A lone arginine supplies the only positively charged side chain at this site on an HTH asnC-type domain-containing protein from Gammaproteobacteria. It sits in a loop, while most of the site is formed by a helix and a strand. A 92-residue minibinder pairs its own first strand with that strand and lays its third helix against the helix.

Target sequence: MNALDKFDLNILRLLQQDATFSNAQLSERVNLSPSQCHRRVKRLEQEGFIHHYVALLDHRKLGISVHAVVIIKVRDVSREAKETFKRQIQHYDLVTECWAIAGDKDVMLKIVAPSLEVYSDFLSEQILSMPNVASAESYLLLDNMKYTTEVPIQP

Starting binder: GRFKKGMNASPNHFTFDLDEAKEFHDLFIKEEGLENVDSNSPEDKAAARKFAEKVADDIFEDVPDSPIARTTKRLFVHTLAGVFVRLGRRRQ

In silico complex, binder last:
Amino acid sequence: MNALDKFDLNILRLLQQDATFSNAQLSERVNLSPSQCHRRVKRLEQEGFIHHYVALLDHRKLGISVHAVVIIKVRDVSREAKETFKRQIQHYDLVTECWAIAGDKDVMLKIVAPSLEVYSDFLSEQILSMPNVASAESYLLLDNMKYTTEVPIQP
Amino acid sequence: GRFKKGMNASPNHFTFDLDEAKEFHDLFIKEEGLENVDSNSPEDKAAARKFAEKVADDIFEDVPDSPIARTTKRLFVHTLAGVFVRLGRRRQ
Repeated sequence: MNALDKFDLNILRLLQQDATFSNAQLSERVNLSPSQCHRRVKRLEQEGFIHHYVALLDHRKLGISVHAVVIIKVRDVSREAKETFKRQIQHYDLVTECWAIAGDKDVMLKIVAPSLEVYSDFLSEQILSMPNVASAESYLLLDNMKYTTEVPIQP
Repeated sequence: GRFKKGMNASPNHFTFDLDEAKEFHDLFIKEEGLENVDSNSPEDKAAARKFAEKVADDIFEDVPDSPIARTTKRLFVHTLAGVFVRLGRRRQ
């Protein structure tokens, strides 16, 4: 892994906040020339420190009113069963995250839906119909107290 | 008493256990006298929902009434009724 210097780290911090900063705007904030900022951003992309760019959408304005976490206990914990579950979950657009978790339960799902009826149908017809699911805990997420995509970058 | 450990609820949360759901489905079939549940029949779906409501009344017995608790209970009823319909298809 190539070492990152203080300028690279500052560019990454700024781009996490607003990826639309121009090279001129980056230049002013990190004390490099615009051409140096351009080359460093391209290198950070090529080396995989910047994975890709996405827009973050306002779910409420798009009619996504349900956010939920589902905690699943599976029947079969074998490697083959995990791979099957992983393949099945890829097909569900309503599932935005799926984590294998440590502890008494096995999987955590983050689910979004346009209504409670769509969420409930998805649980009963898709999630609970998966052969490897033994139980599910459904938690409606009520108040979003903090959301950020930023990660802390060590000096 | 009751087999509550796998199915329980609070105002904004429920736990759903499929083995217990199958036990409730067996009770539904026995009490309603339904030997062959047709999942496409409106009558059988209504019967499944009505029985799921009875189960939910028990599961949510100690949950204080509130708008979110009613929403959670409605979700539980819909989820369980959907499972009952699917289990009925498998018996055919």

All structures and outcomes here are computed, and none has been measured. Mutations always belong to the binder, while that arginine, R75, and all residues numbered above 100 belong to the target. Each candidate is built on and compared with the current lead, initially the starting binder.

Is T79Q favourable or unfavourable for binding?

Prediction: Unfavourable. In the third helix, T79 hydrogen-bonds to target S120 and rests against S124. Glutamine may be too long for this space, but the candidate cannot be placed reliably, so its contacts are unknown.

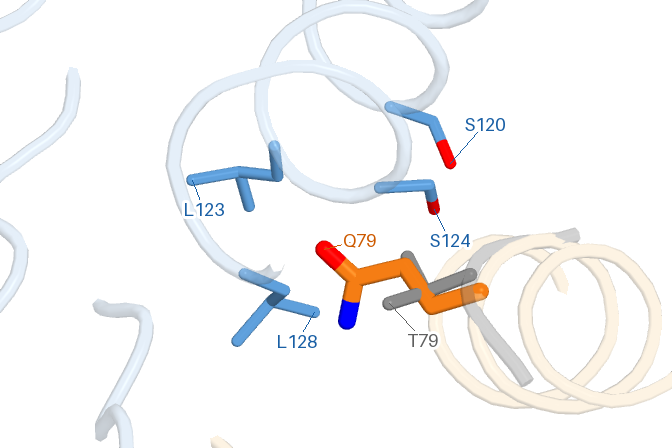
T79Q near target S120, L123, S124 and L128, with the old side chain gray, the new one orange and target residues blue. In every panel, a dashed line is a polar contact in that particular model; the text follows the consensus of the predictions, so the two can differ.

Should we prioritize a candidate combining H13F, F14N, T79N and R86N?

Prediction: No, expected binding falls sharply. In the current lead, strand residues H13 and F14 touch target Y139, L123 and S138, while T79 and R86 hydrogen-bond to S120 and the L128 backbone. No dependable arrangement emerges after the change, and no single mutation can be blamed.

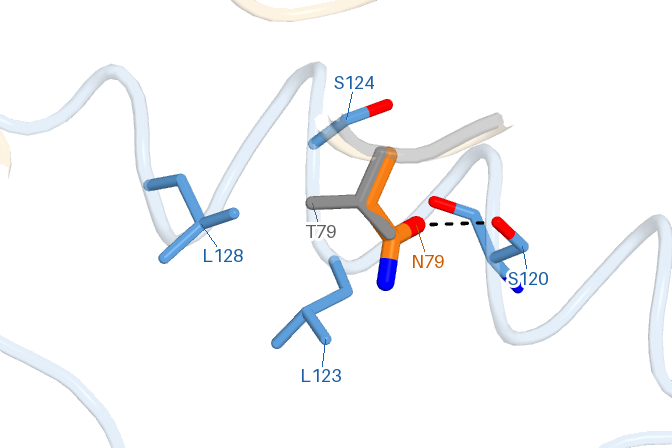
T79N beside target S120, L123, S124 and L128.

Would you expect F16Y to destabilise the complex?

Prediction: No, stability likely stays the same. Either ring lies against target L128, and the strand keeps its backbone hydrogen bond to A136. The added hydroxyl seems tolerated despite some contact shifts elsewhere, and the current lead keeps F16.

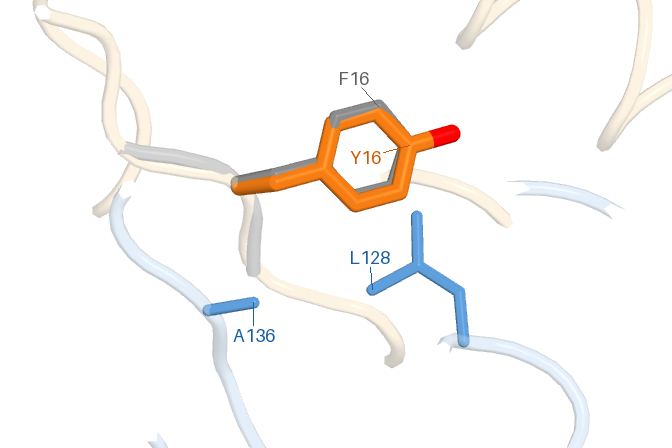
F16Y with target L128 and A136.

Does H78L favour binding or work against it?

Prediction: It favours modelled binding, and this becomes the current lead. Leucine gives up histidine's hydrogen bond to target D121 but stays against S120. Along the same helix, R74 gains contact with L116, V83 meets S124 and R89 forms a salt bridge with E125, although T79 loses S120 and S124. A nonpolar, helix-friendly residue may let this helix settle better.

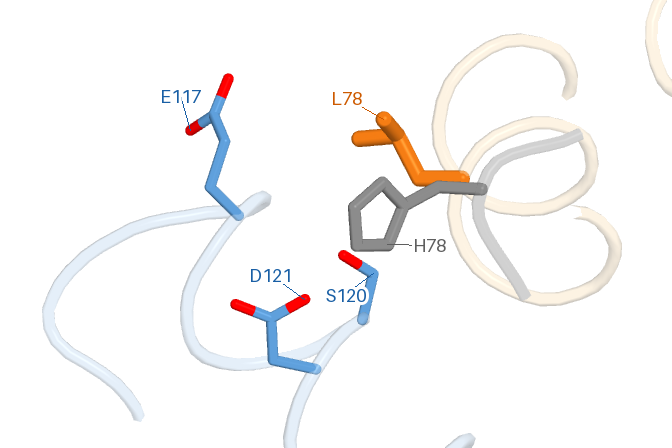
H78L near target E117, S120 and D121.

Is a candidate with F16S, D19W, R74W and L78N worth prioritizing?

Prediction: No, computed binding falls. S16 trades packing against target L128 for hydrogen bonds to the V133 and A134 backbone. The tryptophans forfeit salt bridges to R75 and E117, while N78 hydrogen-bonds to S120. The strand pairing also slips, with binder N12 moving from L140 to S138, so the cost could have several sources.

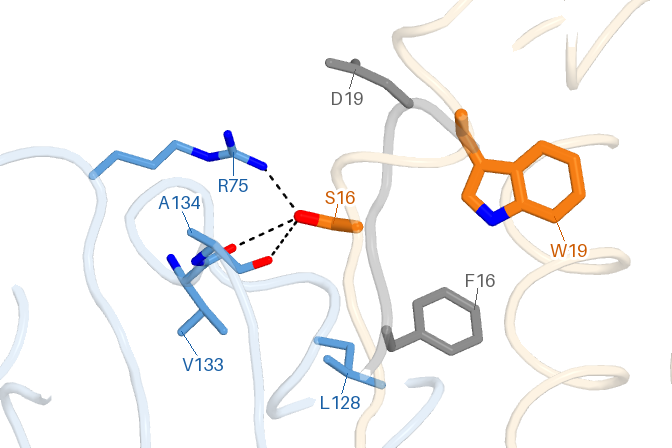
F16S and D19W near target R75, L128, V133 and A134, with the old binder overlaid on the new pose.

Would R74N make the complex less stable?

Prediction: No, stability is likely unchanged, and R74 stays. Arginine leans on target L116 and forms a salt bridge with E117, whereas the shorter asparagine holds neither. Perhaps that bridge is worth little overall, as is common when water competes for the charges.

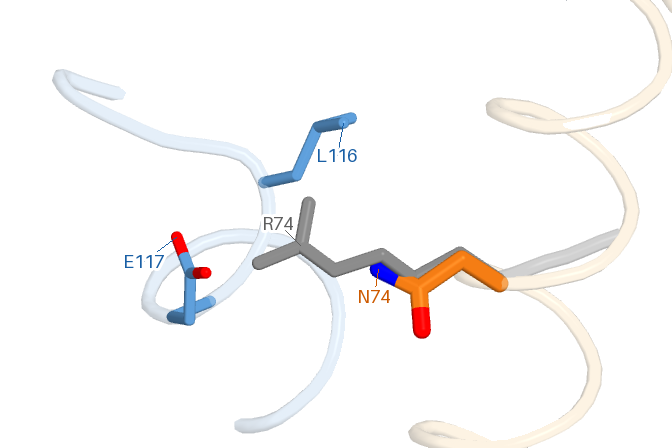
R74N beside target L116 and E117.

Is T71I favourable or unfavourable?

Prediction: Neither; it looks neutral and is not carried forward. Both branched side chains touch target L116 from the third helix, and the more hydrophobic isoleucine finds no additional partner.

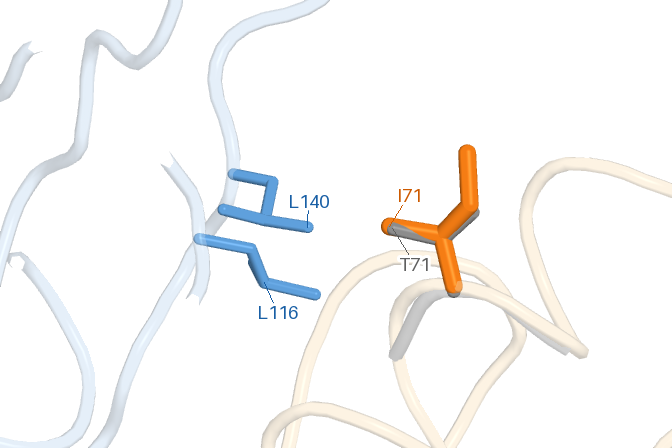
T71I with target L116 and L140.

Should E20L, A47K, R74A and L78N together move up our list of binders to make?

Prediction: No, binding is expected to weaken. Positions 20 and 47 have no lasting contact with the target before or after. A74 loses L116 and E117, and N78 only grazes S120. Thinner packing along the third helix is a plausible cause, though these mutations are not separated here.

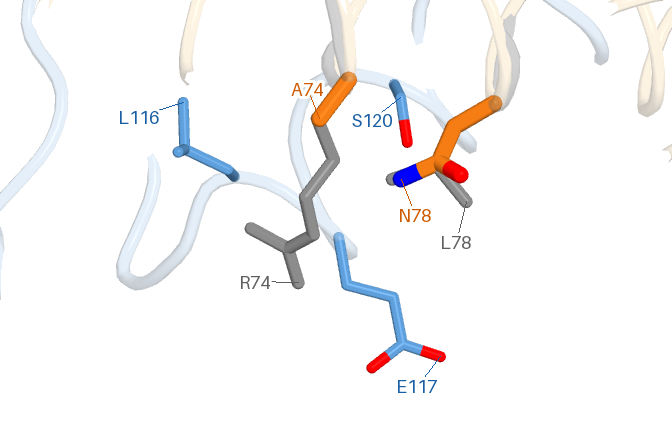
L78N and R74A near target L116, E117 and S120.

Would you expect D19Q, I68W, L75W and T79N to destabilise the complex?

Prediction: Yes, and likely by a large margin. In the current lead, binder L75 nestles among target L116, Y119, S120 and L140, while I68 meets L142, T79 meets L123 and D19 pairs with R75. The tryptophans may overcrowd the interface, and glutamine removes a complementary charge, but there is no trustworthy pose to check this against.

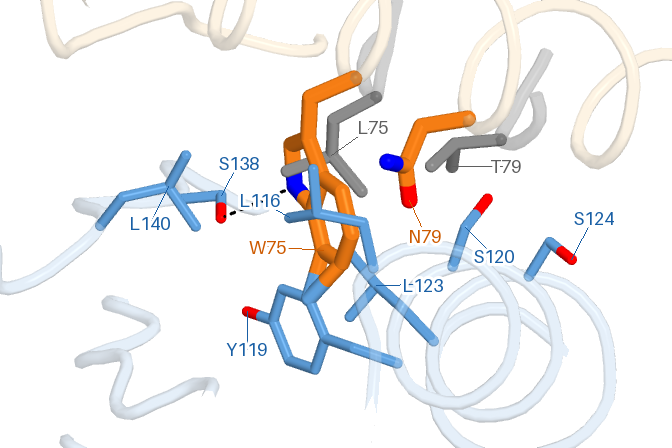
L75W and T79N among target L116, Y119, S120, L123 and L140.

Does R74L help or hinder binding?

Prediction: It helps modelled binding, and the candidate becomes the current lead. Leucine keeps the contact with target L116 and drops the salt bridge to E117. Since asparagine loses both and comes out level, the benefit plausibly comes from covering L116 without the cost of confining a flexible, charged side chain.

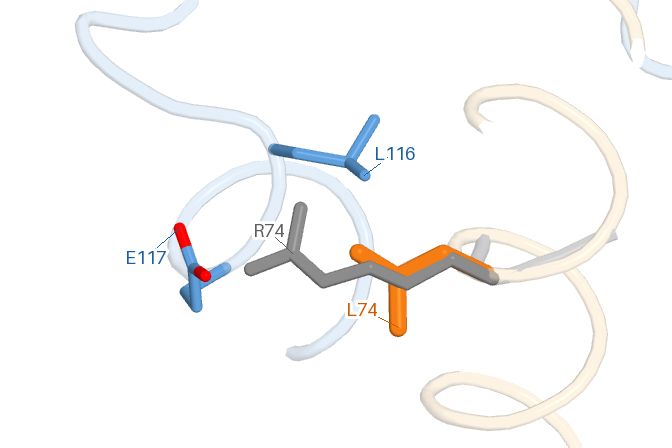
R74L next to target L116 and E117.

Should we give L18F priority?

Prediction: No, expected binding drops. In the first helix, L18 touches target L128 and makes a backbone hydrogen bond with A134. Phenylalanine keeps the bond but loses the packing, suggesting that its ring fits this corner poorly.

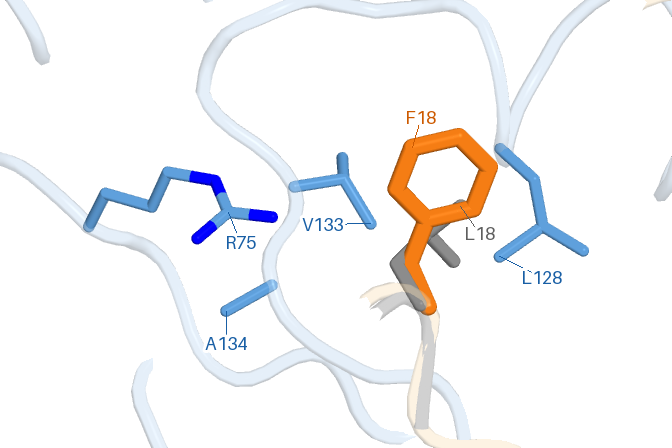
L18F near target R75, L128, V133 and A134.

Is R90E likely to destabilise the complex?

Prediction: No, computed stability holds about level, and R90 is retained. Neither side chain engages the target steadily from this end of the third helix, which may be why reversing the charge matters so little.

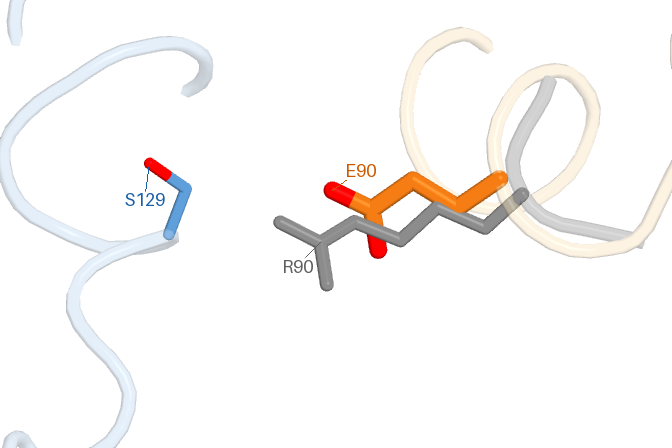
R90E with target S129.

Would you call F14Y favourable or unfavourable?

Prediction: Strongly unfavourable. Tyrosine preserves both the packing and the backbone hydrogen bond with target S138, while binder T79 loses its contact with L123. The hydroxyl may be awkward to bury here, but the contacts alone do not explain so large a drop.

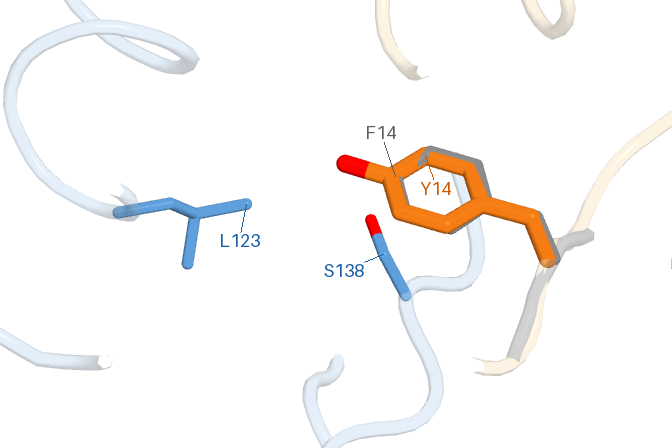
F14Y beside target L123 and S138.

Does the combination of H13F, L75Q, T79W and G82Q deserve priority?

Prediction: No, modelled binding falls steeply, and the binder's placement becomes uncertain. H13F removes the group that hydrogen-bonds to target Y139, and L75Q puts a polar amide where leucine meets L116, Y119 and L140. T79W and G82Q add bulk where the current lead touches L123 and skims S124 and E125. Any of these could contribute.

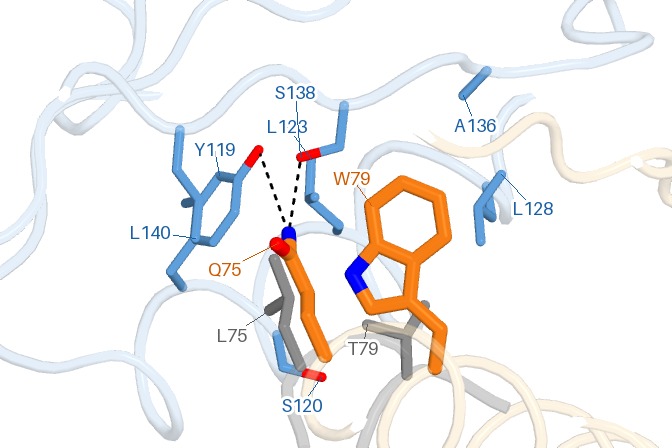
L75Q and T79W among target Y119, S120, L123, L128 and L140.

Would L78N on its own destabilise the complex?

Prediction: Yes, it likely would. L78 lies against target E117 and S120, whereas asparagine retains only S120. Reduced packing and asparagine's weaker preference for helices are both reasonable explanations.

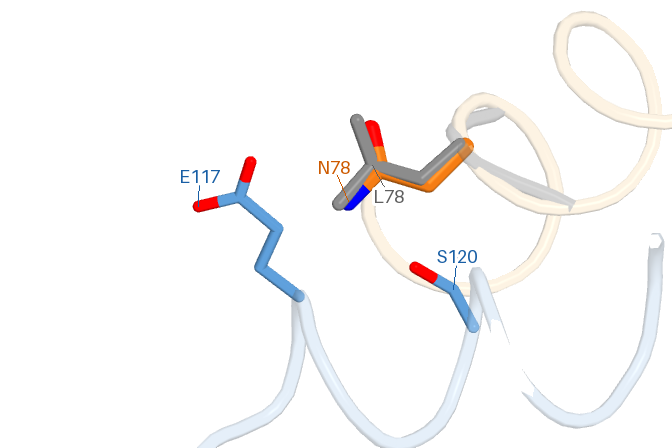
L78N near target E117 and S120.

Is L18T favourable for binding, or unfavourable?

Prediction: Favourable, and it joins the current lead. Threonine gives up leucine's contact with target L128 but keeps the backbone bond to A134. It also tucks against V133 and A134 and adds hydrogen bonds to their backbone and to R75. A small hydroxyl-bearing residue seems to satisfy polar groups that neither leucine nor phenylalanine can.

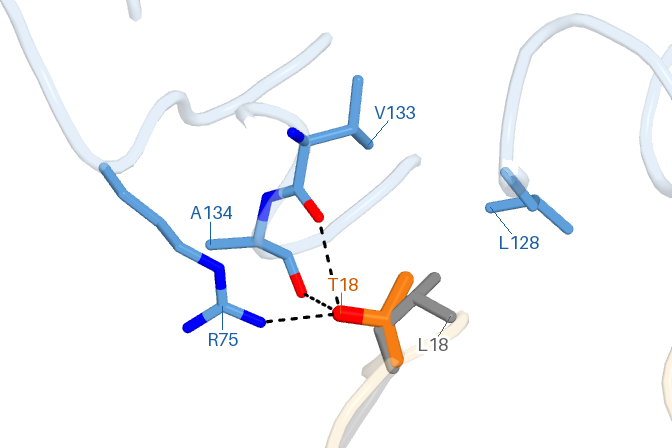
L18T with target R75, L128, V133 and A134.

Should we prioritize H13M, S39A, D44F and L74R together?

Prediction: Yes, expected binding rises, and all four enter the current lead. M13 keeps histidine's packing against target Y139 without the hydrogen bond. R74 restores the salt bridge to E117 while still touching L116, and positions 39 and 44 remain without stable target contacts. The gain cannot be assigned to one mutation, particularly as leucine outranks arginine at 74 when changed alone.

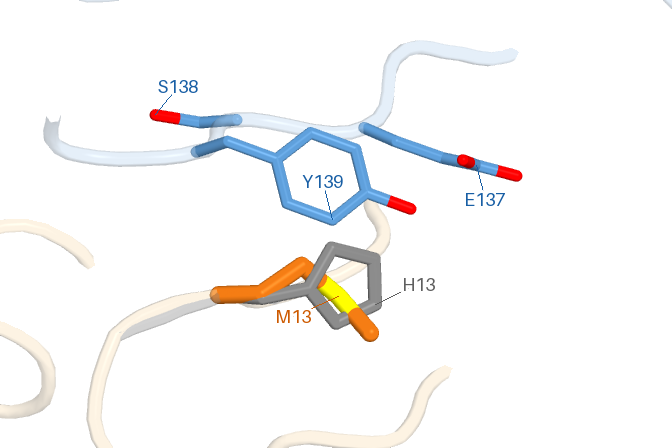
H13M beside target E137, S138 and Y139.

Would you expect F14D to destabilise the complex?

Prediction: Yes, it is likely destabilised, so F14 stays. Aspartate maintains the backbone hydrogen bond to target S138 but loses the ring's packing there. A new contact between binder T79 and target S124 apparently does not compensate.

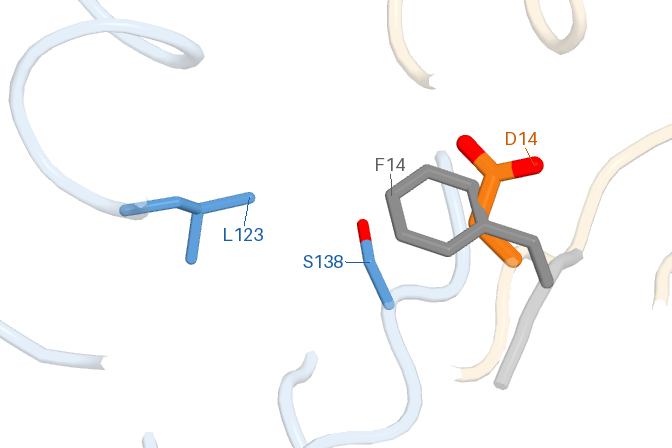
F14D near target L123 and S138.

The best design overall carries H13M, L18T, S39A, D44F and H78L, with position 74 back at its original arginine. It ranks far above the starting binder, and its interface is predicted with confidence.

Final binder: GRFKKGMNASPNMFTFDTDEAKEFHDLFIKEEGLENVDANSPEFKAAARKFAEKVADDIFEDVPDSPIARTTKRLFVLTLAGVFVRLGRRRQ

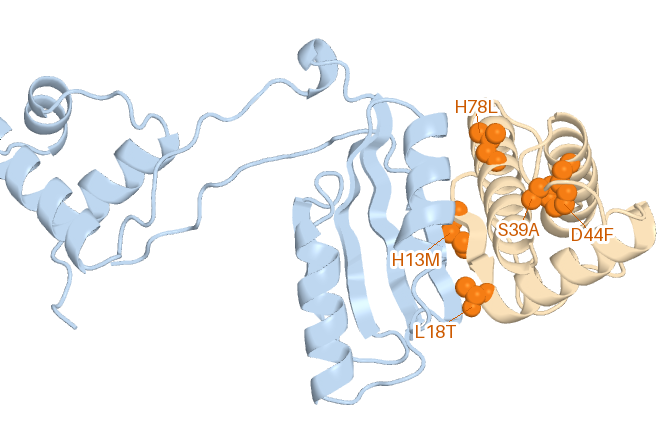
The whole final complex, with the target pale blue, the binder pale orange and side chains that differ from the start as orange spheres.

What, then, does this target want from a binder? The predictions favour backbone pairing from binder positions 12, 14, 16 and 18 to target L140, S138, A136 and A134. Among the side chains tried, they prefer phenylalanine at 14, accept phenylalanine or tyrosine at 16, and prefer threonine at 18, which joins binder D19 in engaging target R75.

Along the third helix, they favour leucine at 78 against target S120. Leucine also helps at 74 as a single mutation, although the best design has arginine there. Binder L75 and T79 look worth preserving, with the caution that L75 is only ever changed alongside other residues.

The predictions argue against tyrosine or aspartate at 14, phenylalanine at 18, asparagine at 78 and glutamine at 79. Overall, they favour modestly sized, mostly nonpolar side chains against the target's helix, and a small polar one where its backbone and arginine offer hydrogen bonds.